Fitting a nanobody to an ACB domain-containing protein

The site on this ACB domain-containing protein posed a problem of mixed chemistry. Leucines and aromatic rings lay beside arginines and a lysine, so a binder had to cover greasy surface without burying positive charges unpartnered. Every structure and every effect on binding described here came from computational prediction, and none was measured.

Target sequence: MRFERATKRAFELPTRPSNEKLLEMYALYKQANDGDCEGKPRGGLRERAKWKAWKSVAGTTKAEAMERYCEIVDTLMG

Starting nanobody: QVQLQESGGGLVQAGGSLRLSCAASGSGLSFLFYGWYRQAPGKQREFVAISFDPETEYAGSVKGRFTISRDNAKNTVYLQMNSLEPEDTAVYYCNVDFFIPDYWGQGTQVTVSA

Computed backbone of the complex, before any changes:
């Protein structure tokens, strides 16, 4: 519920976050939905950046990833 | 609810130049990656260029000839295509990426005559 609402609100942020913050949101979103990043980075700049960000949160539980994602969105909404 | 509209395609002679534009509209305009892809008849869609400001990456076949740029204030990404060759003939698609879902434009035709 809270996590689902936060993913929708992420498309309505009042200002553009830094690239680092956007990658953190991506990483937590992937961890919350798919768990730990596995395998090797493949592809170009986009795929490598996303892989690295997702890998950096490996070991975070899905529940903790959801909570952290929601906290980031709440903070960015102000 | 992001909509993408490409423009700037057309017919050009080999050696010529075109500048493609892709304007994003709608809510949620905080994108990490802006990219260009192309699809020639009978081929799979292939990567052309991507911007993760300030970093950029190009397909080897277009490096040195094509330049990607973006204007975050206008939510627009551009592809400057110089020294065009007949092999560059394709429908060119822009792509923007927050994470999920991806957004794609409808494409703009580029035709390079010998």
């Amino acid at each position: 519920m809270r996590f689902e609402r936060a993913t929708k609100r992420a498309f309505e942020l009042p200002t553009r976050p830094s690239n680092e913050k956007l990658l953190e949101m991506y990483a937590l979103y992937k961890q919350a939905n798919d768990g730990d990043c596995e395998g090797k980075p493949r592809g170009g700049l986009r795929e490598r950046a996303k892989w690295k960000a997702w890998k950096s949160v490996a070991g975070t539980t899905k529940a903790e990833a959801m909570e952290r994602y929601c906290e980031i969105v709440d903070t960015l909404m102000g | 609810q992001v909509q993408l509209q490409e423009s700037g395609g057309g017919l050009v002679q080999a050696g010529g130049s075109l500048r493609l534009s892709c304007a994003a509209s709608g809510s949620g305009l905080s994108f990490l990656f802006y990219g260009w892809y192309r699809q020639a008849p009978g081929k799979q869609r292939e990567f052309v260029a991507i911007s993760f400001d300030p970093e950029t990456e190009y397909a080897g076949s277009v490096k040195g000839r094509f330049t990607i740029s973006r204007d975050n204030a206008k939510n627009t990404v551009y592809l400057q295509m110089n020294s065009l060759e007949p092999e560059d003939t394709a429908v060119y698609y822009c792509n923007v990426d927050f994470f999920i879902p991806d957004y794609w434009g409808q494409g703009t035709q580029v035709t390079v005559s010998a």

Both chains are numbered sequentially, without an antibody numbering scheme. At the start, the nanobody's CDR1 loop reached target Phe11, Arg16, Leu22 and Leu23, CDR2 lay along Asn19 and Leu45, and CDR3 met Tyr26, Tyr29, Arg46 and Lys50. Each design mutated the incumbent, the best nanobody so far, and was compared with it.

The L29A/F31I/F99G design looked like an improvement in predicted binding. In CDR1, Ala29 rested on target Phe11 and hydrogen-bonded to it backbone to backbone, where Leu29 had made no steady contact. Ile31 kept its predecessor's backbone bond to target Arg16. In CDR3, Gly99 traded ring contacts with target Tyr26, Tyr29 and Tyr69 for a backbone bond to Lys50, while binder Ile100 picked up Tyr26. Smaller side chains may have let the loops settle closer, though no mutation could be credited alone. All three were kept.

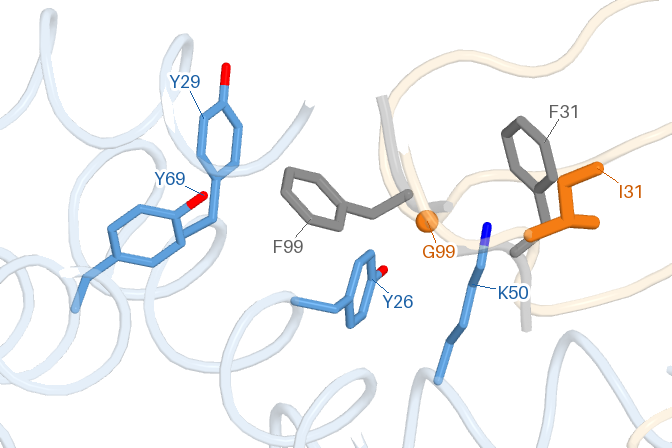
F99G and F31I are shown with target Tyr26, Tyr29, Lys50 and Tyr69, with old side chains gray, new ones orange and target residues blue. In every panel, a dashed line is a polar contact in that particular model; only those that persist from model to model count as bonds in the text.

The E57V design, modelled with the target, was seemingly a weaker binder. Glu57 in CDR2 had lain against target Gly44 and Leu45 and hydrogen-bonded to the Leu45 backbone. Valine kept only the nonpolar contact with Leu45, suggesting that glutamate's reach and polar tip mattered. Glu57 stayed.

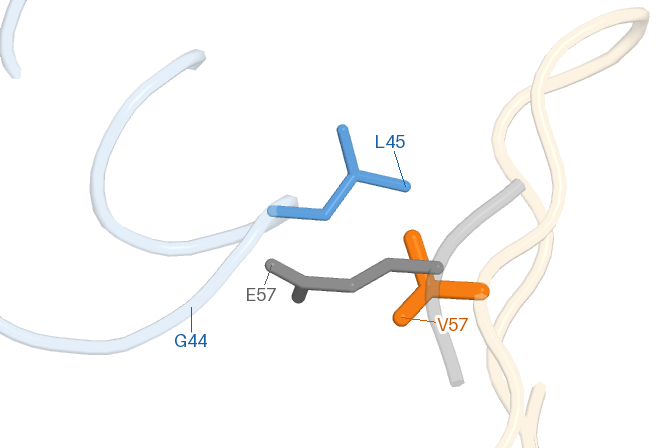
E57V is shown with target Gly44 and Leu45.

The sequence containing N95Q was predicted to bind about as tightly as the incumbent. Asn95 in CDR3 had hydrogen-bonded to target Arg46. The longer glutamine only grazed that arginine, and framework Tyr37 lost its bond to it too. These losses had surprisingly little effect, but Asn95 remained.

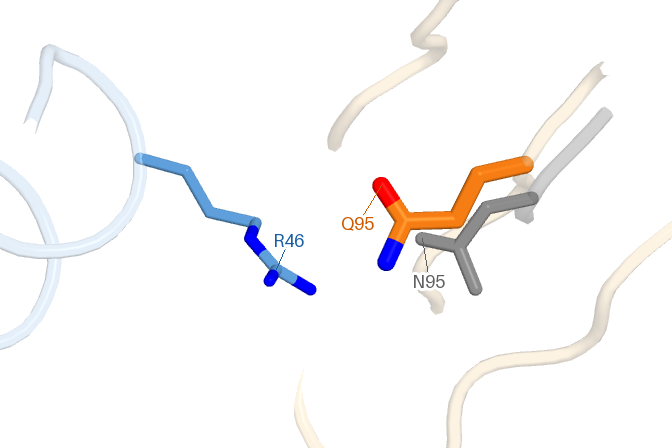
N95Q is shown with target Arg46.

With F33V, the nanobody's predicted hold on the target was far weaker. Phe33 in CDR1 had nestled against target Arg46, Ala49 and Lys50, where a flat ring could cover the carbon stems of the basic side chains. Valine was probably too short for this, although no reliable complex emerged to show it. The mutation was dropped.

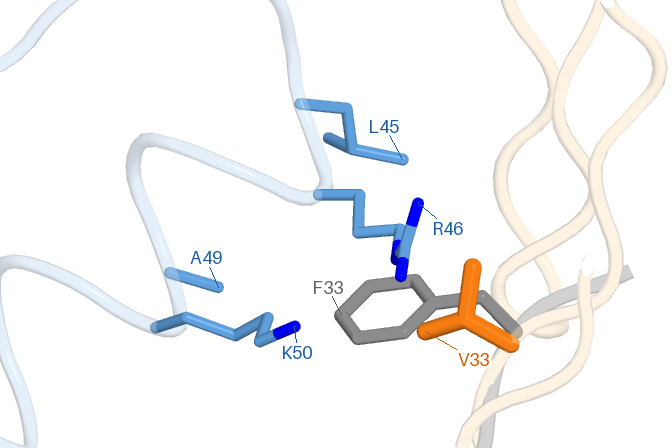
F33V is shown with target Leu45, Arg46, Ala49 and Lys50.

The computed affinity of L32F/E57L/D97E came out far behind the incumbent's. Leu32 had touched target Leu22 and Leu23, Glu57 had bonded to the Leu45 backbone, and Asp97 in CDR3 had formed salt bridges with Arg46 and Lys50. With all three disturbed and no trustworthy placement of the nanobody, the blame could not be divided. None was kept.

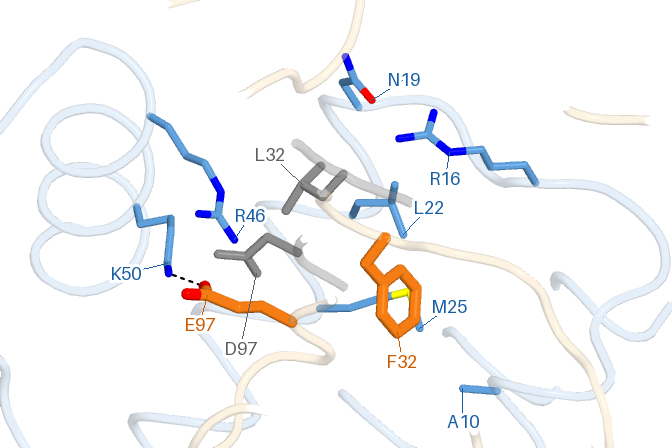
L32F and D97E are shown with nearby target residues, including Leu22, Arg46 and Lys50.

The CDR3 design D97P/P101L looked like a large step backward in the prediction. It removed the charge that paired with target Arg46 and Lys50, and replaced the proline resting on target Phe11. Lost salt bridges or a reshaped loop could have been responsible, but the model found no convincing arrangement. The incumbent stood.

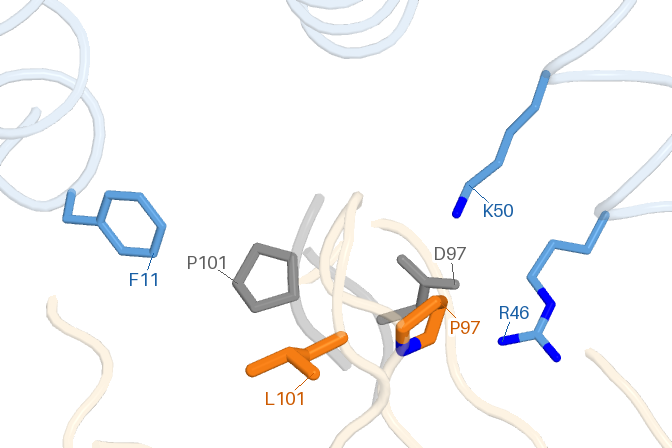
D97P/P101L, laid onto the earlier design's pose, is shown with target Phe11, Arg46 and Lys50.

Modelled in complex, L32I/F52L appeared to be a stronger binder. Ile32 kept leucine's contacts with target Leu22 and Leu23. In CDR2, Leu52 gave up the ring's contacts with target Leu23 and Leu45, stayed against Asn19 and added a backbone hydrogen bond to it. Binder Phe33 now reached Leu23, so the pair may have let the hydrophobic side chains fit together better. Both were carried forward.

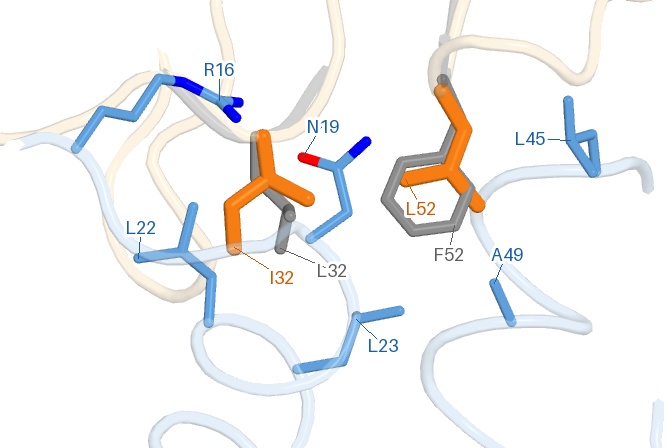
F52L and L32I are shown with nearby target residues, including Asn19, Leu22, Leu23 and Leu45.

N95Q, made on this new incumbent, left the predicted tightness of binding about the same. This time glutamine preserved asparagine's hydrogen bond to target Arg46, while CDR1 rearranged its contacts with Phe11 and Arg16. Either amide seemed acceptable here, and Asn95 was retained.

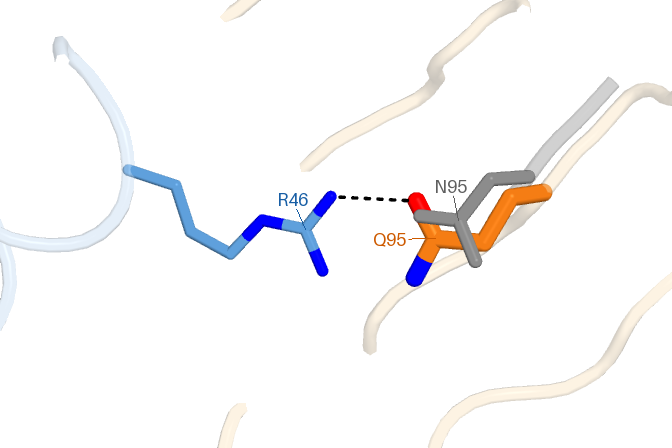
N95Q is shown beside target Arg46.

In G28M/F33W/T56V, the computed grip on the target was much weaker. Gly28 had only brushed target Phe11 and Leu13, as Thr56 had Leu45, whereas Phe33 had been lodged among Leu23, Arg46, Ala49 and Lys50. Tryptophan may have overfilled that space, or CDR1 may have needed glycine's flexibility. No dependable complex was available to decide, and all three were discarded.

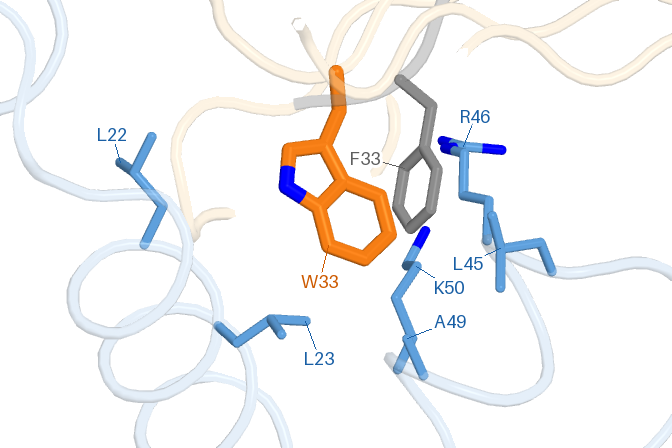
F33W is shown with target Leu22, Leu23, Leu45, Arg46, Ala49 and Lys50.

The predicted affinity of E55P came out ahead of the incumbent's. Proline lay against target Leu45 as glutamate had, but offered an uncharged surface and may have stiffened CDR2. In CDR1, Ser27 took over from Ala29 at target Phe11, touching it and bonding to its backbone, while Ala29 moved against Arg16. Pro55 was adopted.

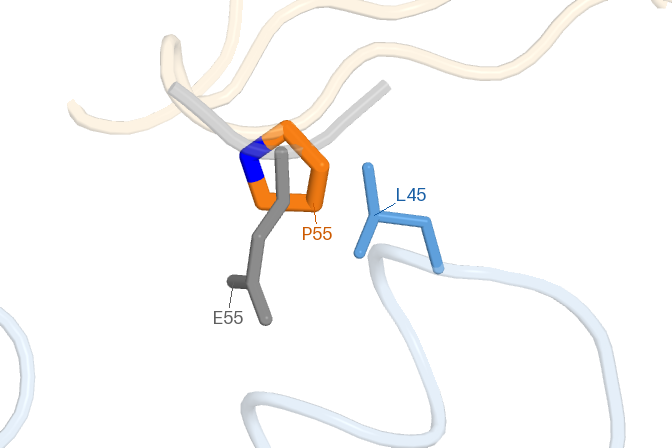
E55P is shown with target Leu45.

The S30V/D97E/I100W design looked like a major setback for predicted binding and gave no credible complex. It removed the hydroxyl by which Ser30 bonded to the backbone of target Ala10, lengthened the acid serving Arg46 and Lys50, and put a bulky ring where Ile100 had met Tyr26 and Tyr29. D97E had now appeared in two poor designs, but never alone, so it remained only a suspect. Nothing was kept.

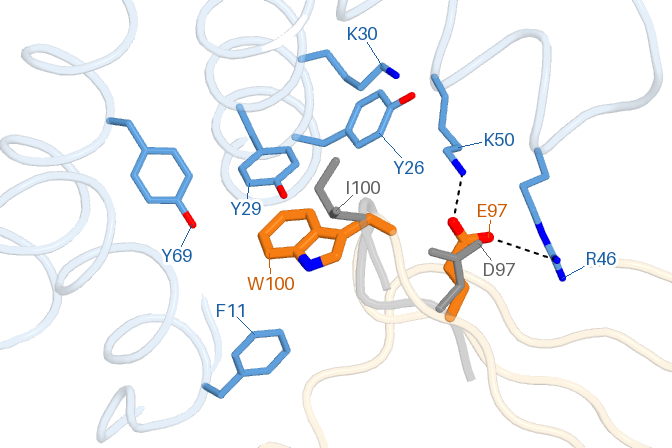
I100W and D97E are shown with nearby target residues, including Tyr26, Tyr29, Arg46 and Lys50.

The P101S design, as modelled, seemed to bind more strongly. Pro101 in CDR3 had rested on target Phe11, which serine scarcely reached. Binder Phe33 regained contact with target Leu23, while binder Asp102 lost a salt bridge to Arg46. These contacts did not clearly explain the gain, though a freer loop was one possibility. Ser101 joined the incumbent.

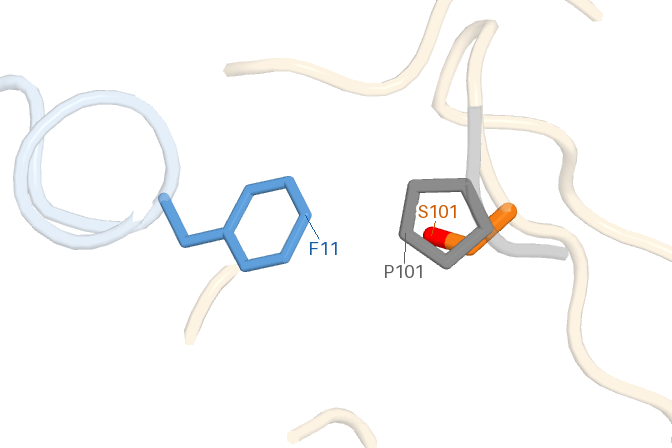
P101S is shown with target Phe11.

The sequence containing I32V was expected to bind more loosely. Valine still touched target Leu22 and Leu23, but with one carbon fewer it presumably filled the space beside them less snugly. Ile32 stayed.

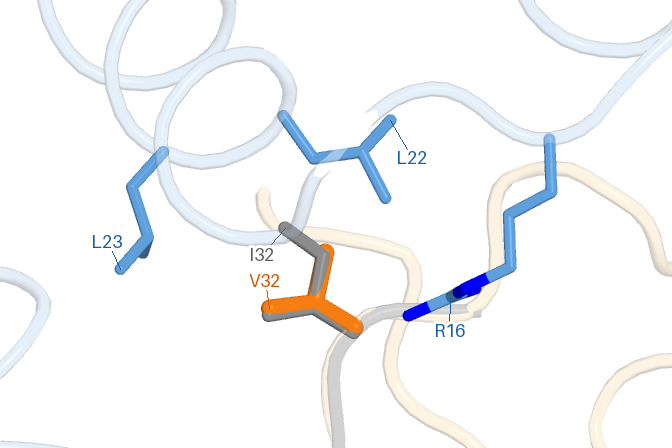
I32V is shown with target Arg16, Leu22 and Leu23.

With I32W/I100T/Y103F, the modelled hold on the target was far weaker. Trp32 spread beyond target Leu22 and Leu23 to Tyr26 and Lys50, while binder Phe33 lost Leu23 and binder Ser30 lost its bond to Ala10. Thr100 kept target Tyr29 but gave up Phe11 and Tyr26. Position 103 made no steady contact either way. Crowding at 32 and lost nonpolar cover at 100 were both plausible causes, and the design was set aside.

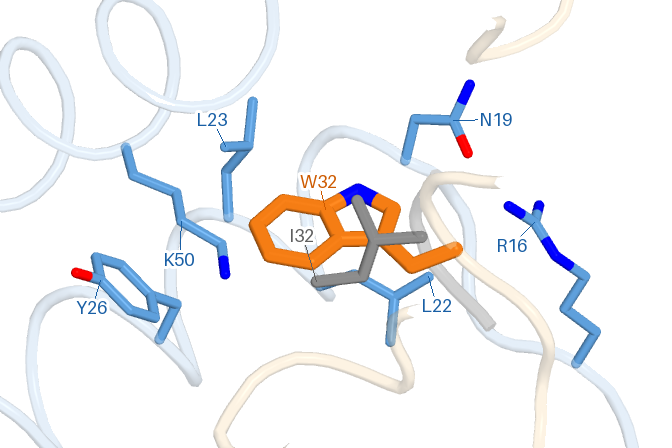
I32W is shown with nearby target residues, including Leu22, Leu23, Tyr26 and Lys50.

The computed affinity of S27R/I50K fell far behind. Arg27 hardly touched target Phe11 and lacked serine's bond to its backbone. In CDR2, Ile50 had covered target Leu45 and Arg46; the lysine left Leu45 and placed a positive charge near Arg46, which lost its bond from binder Tyr37. Repulsion probably contributed, although it was not tested alone. Neither mutation was kept.

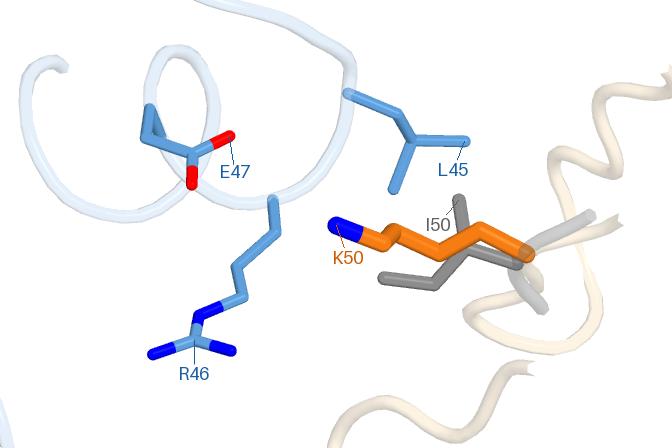
I50K is shown with target Leu45, Arg46 and Glu47.

F33V, made on the current incumbent, again looked like a large step backward in predicted binding. Phe33 by now touched target Leu23 and Leu45 as well as Arg46, Ala49 and Lys50, and valine once more left no reliable complex. The gains elsewhere had apparently not made the ring dispensable, and it stayed.

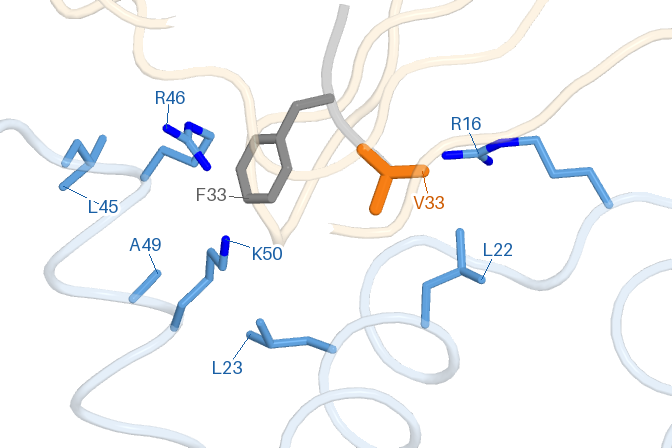
F33V is shown with nearby target residues, including Leu23, Leu45, Arg46, Ala49 and Lys50.

Modelled with the target, T56I was seemingly no different as a binder. Isoleucine skimmed target Leu45 just as threonine had, so this CDR2 position probably lay too far out for extra hydrophobicity to help. Binder Phe33 lost its contact with target Leu23 at no evident cost. Thr56 remained.

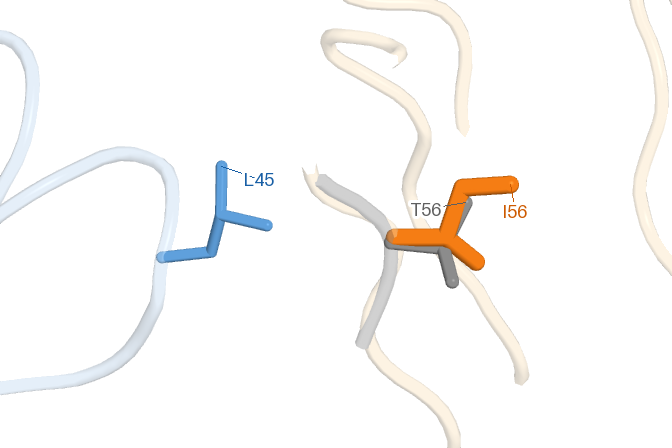
T56I is shown with target Leu45.

The best design overall carried L29A/F31I/L32I/F52L/E55P/F99G/P101S. It was predicted to bind far better than the starting nanobody, and its interface was modelled with confidence.

Final nanobody: QVQLQESGGGLVQAGGSLRLSCAASGSGASIIFYGWYRQAPGKQREFVAISLDPPTEYAGSVKGRFTISRDNAKNTVYLQMNSLEPEDTAVYYCNVDFGISDYWGQGTQVTVSA

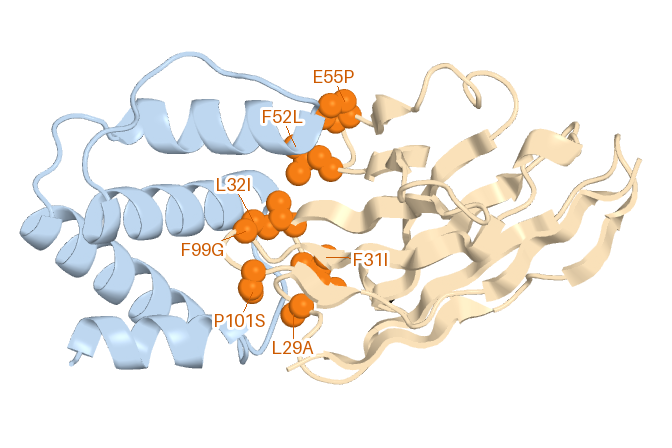
The whole final complex is shown with the target pale blue, the binder pale orange and the side chains that differ from the start as orange spheres.

The predictions favored a nonpolar core of well-matched size. Its clearest requirement was the binder's Phe33, spanning target Leu23, Leu45, Arg46, Ala49 and Lys50. Beside it, position 32 did best with a medium aliphatic side chain against target Leu22 and Leu23, and position 55 preferred proline to glutamate against Leu45. Binder Ile50 covered target Leu45 and Arg46, Leu52 met Asn19, and Ile100 covered Phe11, Tyr26 and Tyr29, although none of these was tested alone.

Around that core, the favored designs supplied polar partners: Asp97 for target Arg46 and Lys50, Glu57 for the Leu45 backbone and Arg48, and small CDR1 serines for the backbone of Ala10 and Phe11. Serine was preferred to proline at binder position 101, while 56 and 95 tolerated the substitutions tried. The predictions argued against shrinking binder residue 32 or 33 to valine and against making 57 nonpolar. Less certainly, because the mutations came in groups, they also discouraged replacing Asp97, putting tryptophan at 32, 33 or 100, and bringing positive charge near target Arg46.